Scientist: The target is 2,4-dihydroxyhept-2-ene-1,7-dioic acid aldolase from Alphaproteobacteria: MTLTAHVPTGHASRYLQQLCKHWGHKFETDFDAQQGRIALPMGAVRMTAAPEALTVTIEPKGDADVEQFKQVVVAHLDRFAFREGPLTFDWQ

The starting nanobody, numbered sequentially along its chain, is: EVQLVESGGRLVRTGGSLRLSCAASGFTSSLLSAGWFRQAPGKEREVVAAIVTIDDDTWHADFVKGRFTISRDNAKNTVYLQMNSLKPEDTAVYYCAASKKLSPDPRGPFDYWGQGTQVTVSS

This is the structural model for those sequences.
């Protein structure tokens, strides 16, 4: 099962790289300025950066709590976005 | 029900060190965050440090940066606050807090609170 959020922002690449650098110290991570992948204990996170939006996809493992997984991703990205305020995550 | 019990608070001299412990019991597997707060007499409670349980990501308030370190031990369900270079202005009741939720704001909200442990720093 995968879930995807569209996140409007002009800083998508910066946030993608910040998150991948942050989690790369503890978790398997691969990224560049436009795409990133992170293997968390709760499941996989993938991101694609476009000029006006960040796309975030999560794939929870097994019986992982999906709402908690969303909160983990949202809270970390919102910390990086402190200058523009809370981001909008439209999960599908 | 999650219960938090702090220990380790005592009288120490300026420049000294102290480690506070927070033991968690109950259904602790659903906790996403923990933190340390303090409240001096006549002052509002303030956040000292916080930690995210999935990745051990930490945050420390500017007034303690470089002196205090939050950490945890998964095997013991215990969160610690290592306090170094203590000053008289660090005198306060220190509270452990925890939550099943994760917020971008390290000040909370937190769902569960301990009863506090007194730290007194003398001149």
């Amino acid at each position: 099962m995968t879930l995807t959020a569209h996140v409007p922002t002009g800083h998508a690449s910066r946030y993608l790289q910040q998150l991948c650098k942050h989690w790369g110290h503890k978790f398997e991570t691969d990224f560049d300025a436009q795409q990133g992948r992170i293997a968390l204990p709760m499941g996989a996170v993938r991101m694609t950066a476009a000029p006006e939006a960040l796309t975030v996809t999560i794939e929870p493992k097994g019986d992982a709590d999906v709402e908690q997984f969303k909160q983990v991703v949202v809270a970390h990205l919102d910390r990086f976005a402190f200058r523009e305020g809370p981001l909008t995550f439209d999960w599908q | 029900e999650v219960q938090l019990v702090e220990s380790g608070g005592r009288l120490v001299r300026t420049g000294g060190s102290l480690r506070l412990s927070c033991a968690a019991s109950g259904f602790t597997s659903s906790l996403l965050s923990a933190g340390w707060f303090r409240q001096a007499p006549g002052k509002e409670r303030e956040v000292v440090a916080a930690i995210v349980t999935i990745d051990d990501d930490t945050w420390h308030a500017d007034f303690v940066k470089g002196r205090f370190t939050i950490s945890r031990d998964n095997a013991k369900n215990t969160v610690y606050l290592q306090m170094n270079s203590l000053k008289p202005e660090d005198t306060a009741v220190y509270y452990c807090a925890a939550s099943k939720k994760l917020s971008p704001d390290p000040r909370g909200p937190f769902d569960y609170w301990g009863q506090g442990t007194q730290v007194t720093v003398s001149s």

Colleague: Every structure and effect here is predicted, and none comes from a measurement.

Scientist: How does D56Y affect the binder's affinity for the target?

Colleague: Predicted affinity decreases. D56, in the binder's CDR2 loop, forms a salt bridge with target K26. Tyrosine has no negative charge to offer that lysine, which may explain the loss, though the candidate cannot be placed reliably on the target. The starting design remains the incumbent.

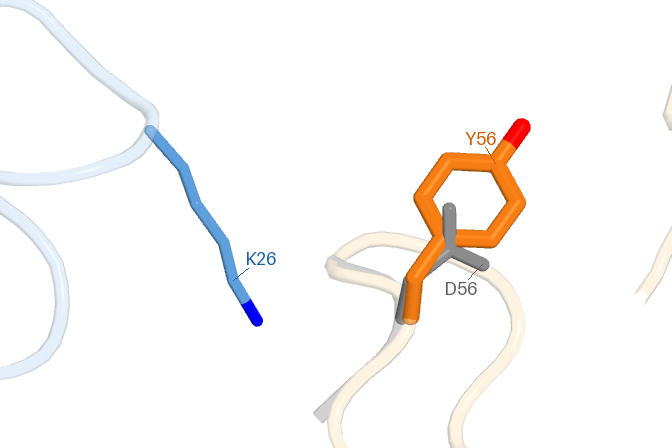
D56Y beside target K26, with the old side chain in gray, the new one in orange and the target in blue. Throughout, dashed lines are the polar contacts of just the one model drawn; the text follows the consensus of the predictions, so the two can differ.

Scientist: For L102H, which way does binding move, if at all?

Colleague: Downward: modelled binding deteriorates, so leucine stays. L102 in CDR3 rests against target V72 and A75, while its backbone hydrogen-bonds to Q71 of the same helix. The histidine candidate's position is uncertain, but a polar ring probably suits those small hydrophobic side chains less well.

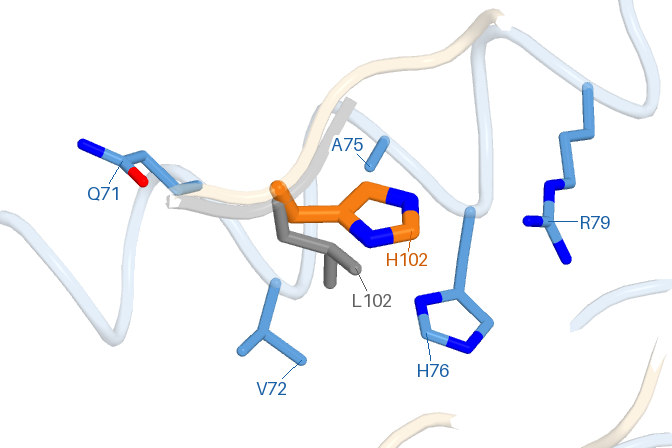
L102H laid onto the earlier design's pose, with target Q71, V72, A75, H76 and R79.

Scientist: Is the S29F candidate a stronger binder than the incumbent?

Colleague: No, it is predicted to be about equivalent and is not kept. S29 in CDR1 makes no consistent contact with the target. With phenylalanine there is no dependable binding geometry, so nothing shows that the ring finds a partner.

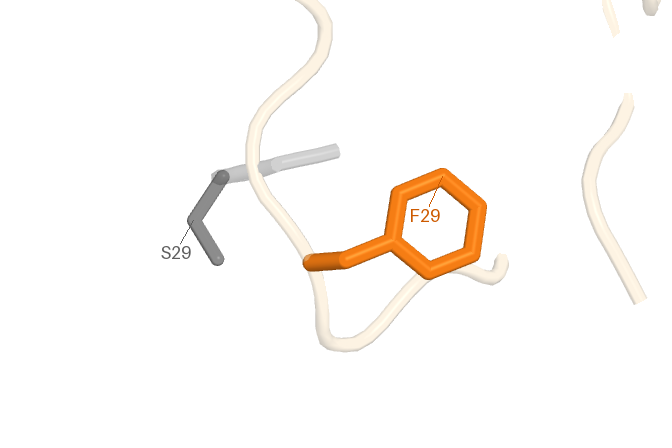
S29F laid onto the earlier design's pose, with no target residue close enough to draw.

Scientist: How does I54L change binding?

Colleague: It boosts predicted binding, and this candidate becomes the incumbent. I54 in CDR2 touches target M42 and V72. Leucine keeps M42, gives up V72 and reaches target W23, F27, L40 and P41. The two side chains are the same size, but leucine branches farther from the backbone, a shape that seems to fit this hydrophobic patch better.

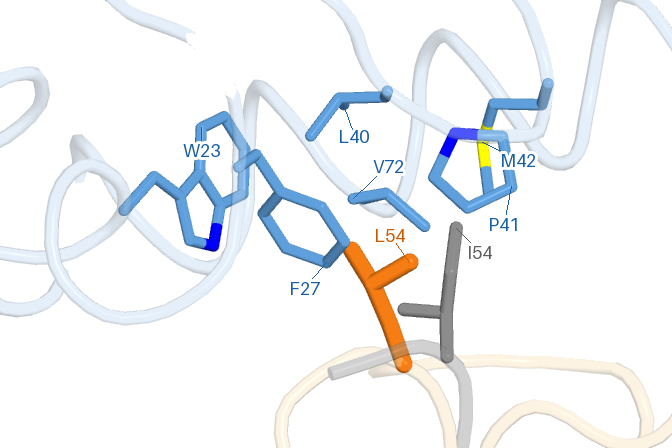
I54L with target W23, F27, L40, P41, M42 and V72.

Scientist: With L54 in place, what is the effect of L32F on affinity?

Colleague: Computed affinity decreases sharply, and the replacement is dropped. In the incumbent, L32 of CDR1 lies against target Q68 and V72. Phenylalanine is also hydrophobic, yet yields no convincing complex. Its larger, rigid ring may not fit against the helix.

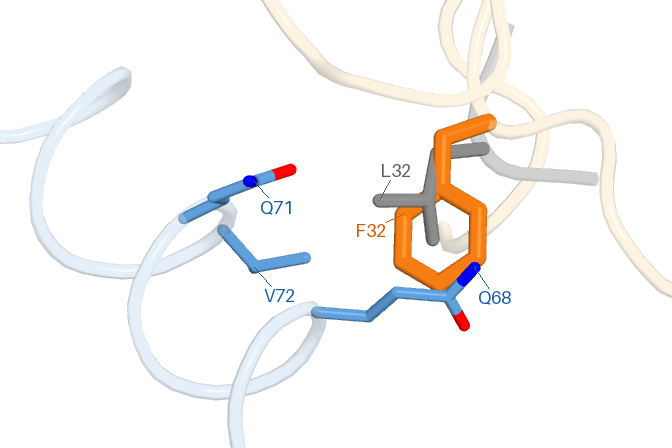
L32F with target Q68, Q71 and V72.

Scientist: In which direction does D56R take binding?

Colleague: Downward in the predictions, so aspartate stays. Arginine puts a positive charge where the binder had a salt bridge to target K26, and the resulting arrangement is unresolved. Since neutral tyrosine also loses ground, the missing negative charge is the simplest shared explanation.

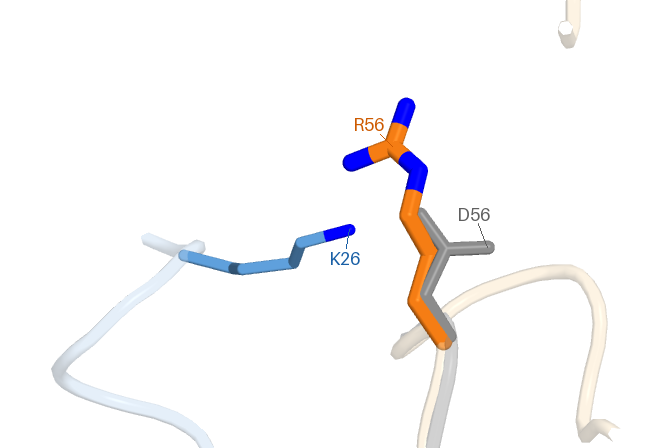
D56R laid onto the earlier design's pose, with target K26.

Scientist: Does K101R make a stronger binder than the incumbent?

Colleague: No, the two are expected to bind about equally, and lysine is retained. Either side chain at this CDR3 position only grazes target Q71. The charge and the marginal contact are both preserved, which fits the lack of change.

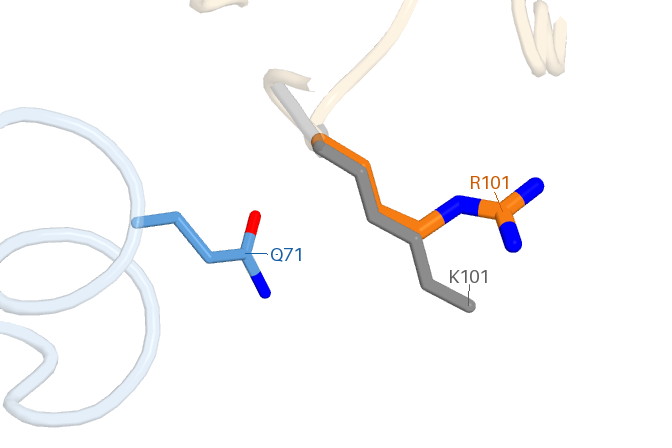
K101R with target Q71.

Scientist: Briefly, what does S30Y do to binding?

Colleague: It erodes modelled binding, so serine stays. S30 in CDR1 hydrogen-bonds to target Q68 through its backbone, which tyrosine could in principle do too. The candidate has no trustworthy placement, and the contacts leave the loss unexplained, although extra bulk might disturb the loop.

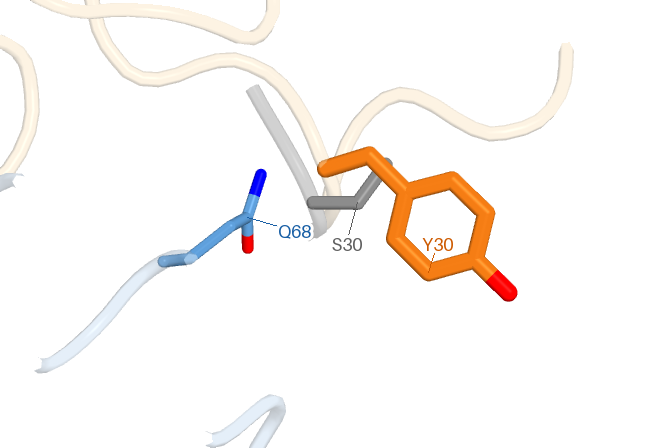
S30Y with target Q68.

Scientist: How does affinity respond to P104V?

Colleague: Predicted affinity decreases, and the incumbent stands. P104 in CDR3 sits against target D78 and makes a backbone hydrogen bond to target R79. Valine keeps the D78 contact but lacks that bond. Its branched side chain may alter how the loop meets the helix.

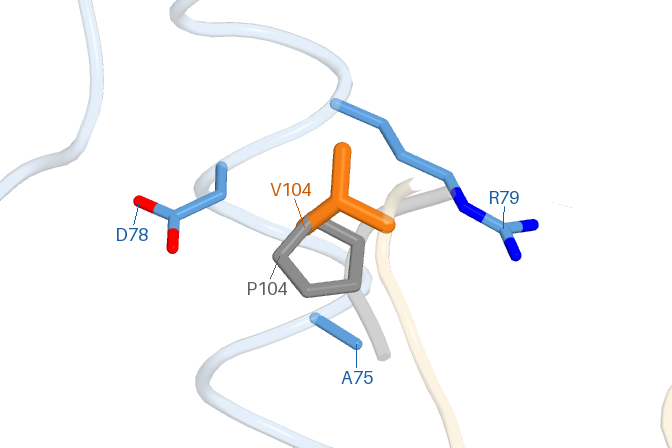
P104V with target A75, D78 and R79.

Scientist: For L102Y, what is the direction of any change?

Colleague: Steeply downward: computed binding deteriorates greatly, and leucine stays. Its packing against target V72 and A75 and its backbone bond to Q71 give way to a poorly defined complex. Like histidine, tyrosine brings a ring with a polar group to a surface that appears to prefer an aliphatic chain.

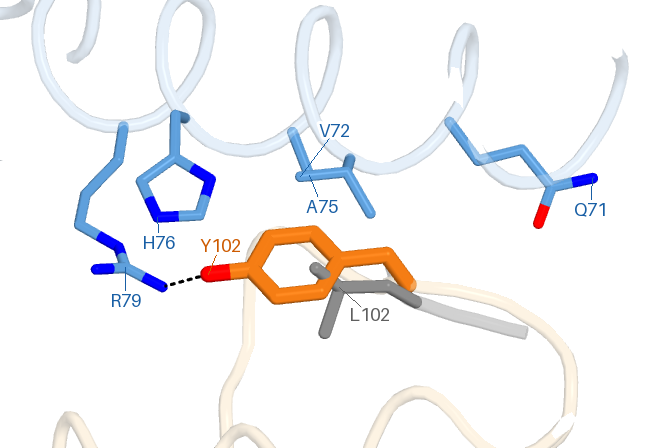
L102Y with target Q71, V72, A75, H76 and R79.

Scientist: Is the D57R candidate stronger than the incumbent?

Colleague: No, it is predicted to be far weaker and is set aside. D57 in CDR2 leans on target H22 and forms a salt bridge with target R79. No reliable geometry emerges for the replacement, but reversing the charge probably turns that attraction into repulsion between arginines.

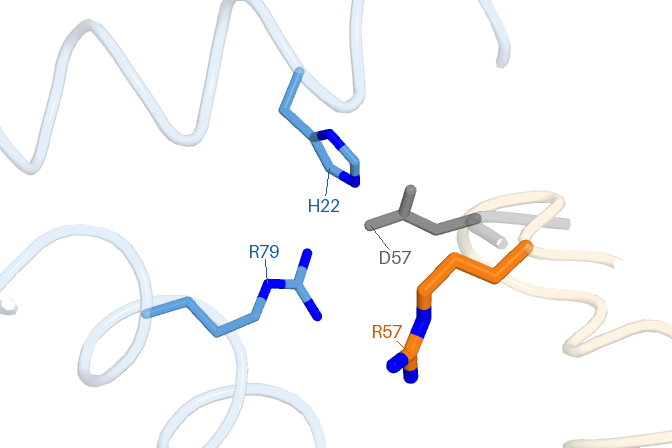
D57R with target H22 and R79.

Scientist: In short, how does P104A change binding?

Colleague: It boosts computed binding, making I54L+P104A the incumbent. Alanine keeps proline's contact with target D78 and loses the backbone bond to R79, just as valine does. The contacts therefore do not explain their opposite outcomes, and that lost bond alone cannot account for valine's result. Perhaps the smaller side chain lets the loop settle more comfortably.

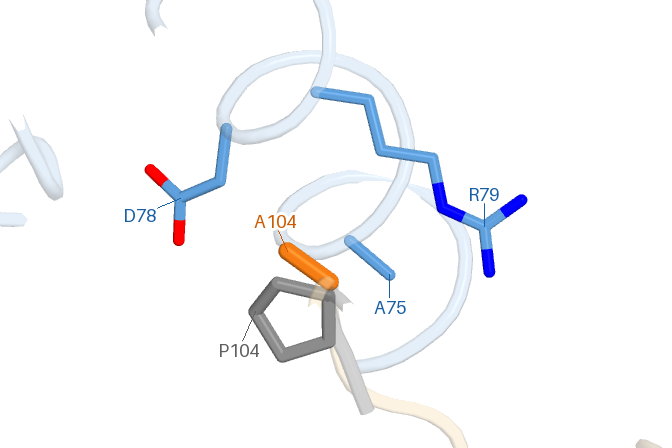
P104A with target A75, D78 and R79.

Scientist: What effect does L32Y have on affinity?

Colleague: Expected affinity decreases greatly, so leucine is kept. It nestles against target Q68 and V72, whereas the tyrosine candidate finds no clear binding position. Phenylalanine also fares very badly here, which points to the aromatic ring more than to tyrosine's hydroxyl.

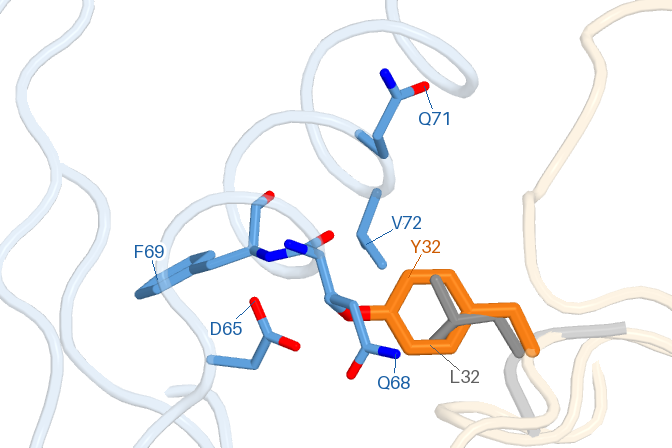
L32Y with target D65, Q68, F69, Q71 and V72.

Scientist: Which way does binding go with L102K?

Colleague: Downward, with a large predicted loss, and the incumbent holds. Leucine covers target V72 and A75, while the lysine candidate's contacts cannot be assigned with confidence. Burying a charge on that nonpolar surface would be costly. Lysine has no ring, so polarity is a plausible common problem for histidine, tyrosine and lysine.

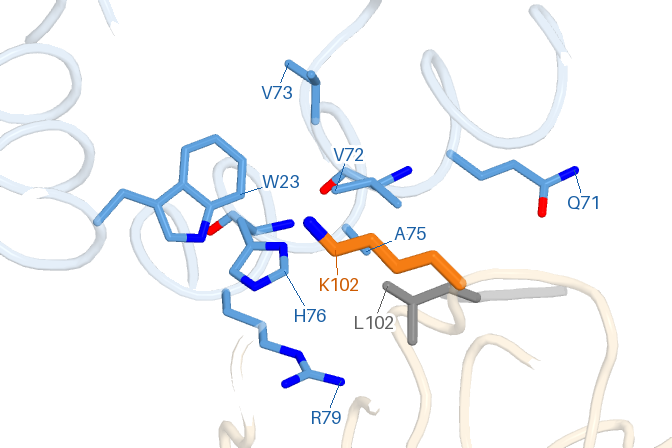
L102K laid onto the earlier design's pose, with target W23, Q71, V72, V73, A75, H76 and R79.

Scientist: Does P106M give a stronger binder than the incumbent?

Colleague: Yes, it is predicted to be stronger, and the replacement is carried forward. P106 in CDR3 has no lasting contact with the target, whereas methionine lies against target R79. Binder A104 also gains a contact with target A75. The flexible, nonpolar chain may suit the hydrocarbon part of the arginine, and removing proline may let the loop adjust.

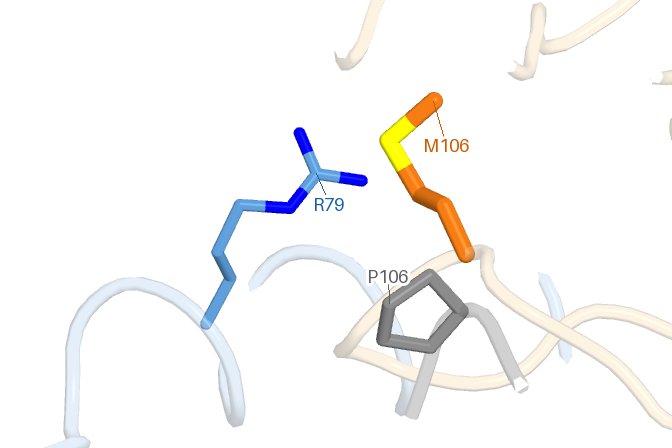
P106M with target R79.

Scientist: Put briefly, what does M106D do to binding?

Colleague: It severely erodes predicted binding, so methionine stays. Aspartate trades the packing against target R79 for a salt bridge with it, and binder A104 loses its contact with target A75. The new charge pair apparently cannot repay the lost packing and the cost of stripping water from a carboxylate.

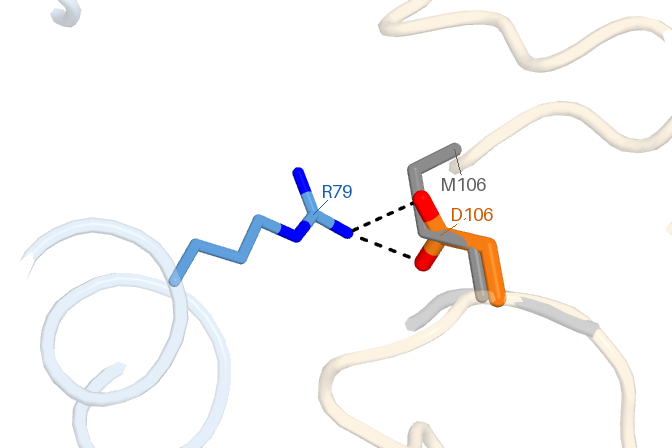
M106D with target R79.

Scientist: Which candidate is best overall?

Colleague: I54L+P104A+P106M is predicted to bind far better than the start, with moderate confidence in its modelled interface. Its sequence is: EVQLVESGGRLVRTGGSLRLSCAASGFTSSLLSAGWFRQAPGKEREVVAAIVTLDDDTWHADFVKGRFTISRDNAKNTVYLQMNSLKPEDTAVYYCAASKKLSADMRGPFDYWGQGTQVTVSS

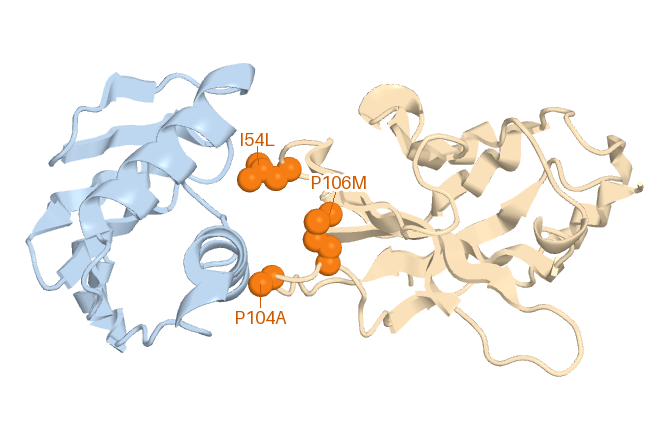
The whole final complex, with the target in pale blue, the binder in pale orange and the side chains of I54L+P104A+P106M as orange spheres.

Scientist: What does this target want from a binder?

Colleague: The predictions favor well-fitted aliphatic side chains beside a run of acidic ones, on a mostly helical site. In CDR2, L54 fits the patch formed by target W23, F27, L40, P41 and M42. Binder D56 and D57 pair with target K26 and R79, respectively. Binder D55 hydrogen-bonds to target H22, W23 and H76, though no replacement tests its importance.

Along the target helix from Q68 to R79, the predictions favor binder L32 against Q68 and V72, and binder L102 against A75. They also favor a small alanine at 104 against target A75 and D78, and methionine at 106 against target R79. In the final model, backbone hydrogen bonds join binder S30 and K100 to target Q68, L102 to target Q71, and A104 to target R79.

The predictions argue against aromatic rings at binder positions 30 and 32, polar or charged side chains at 102, valine at 104, and giving up the negative charges at 56 and 57. They also disfavor aspartate at 106, where a salt bridge appears to be worth less than the packing it replaces.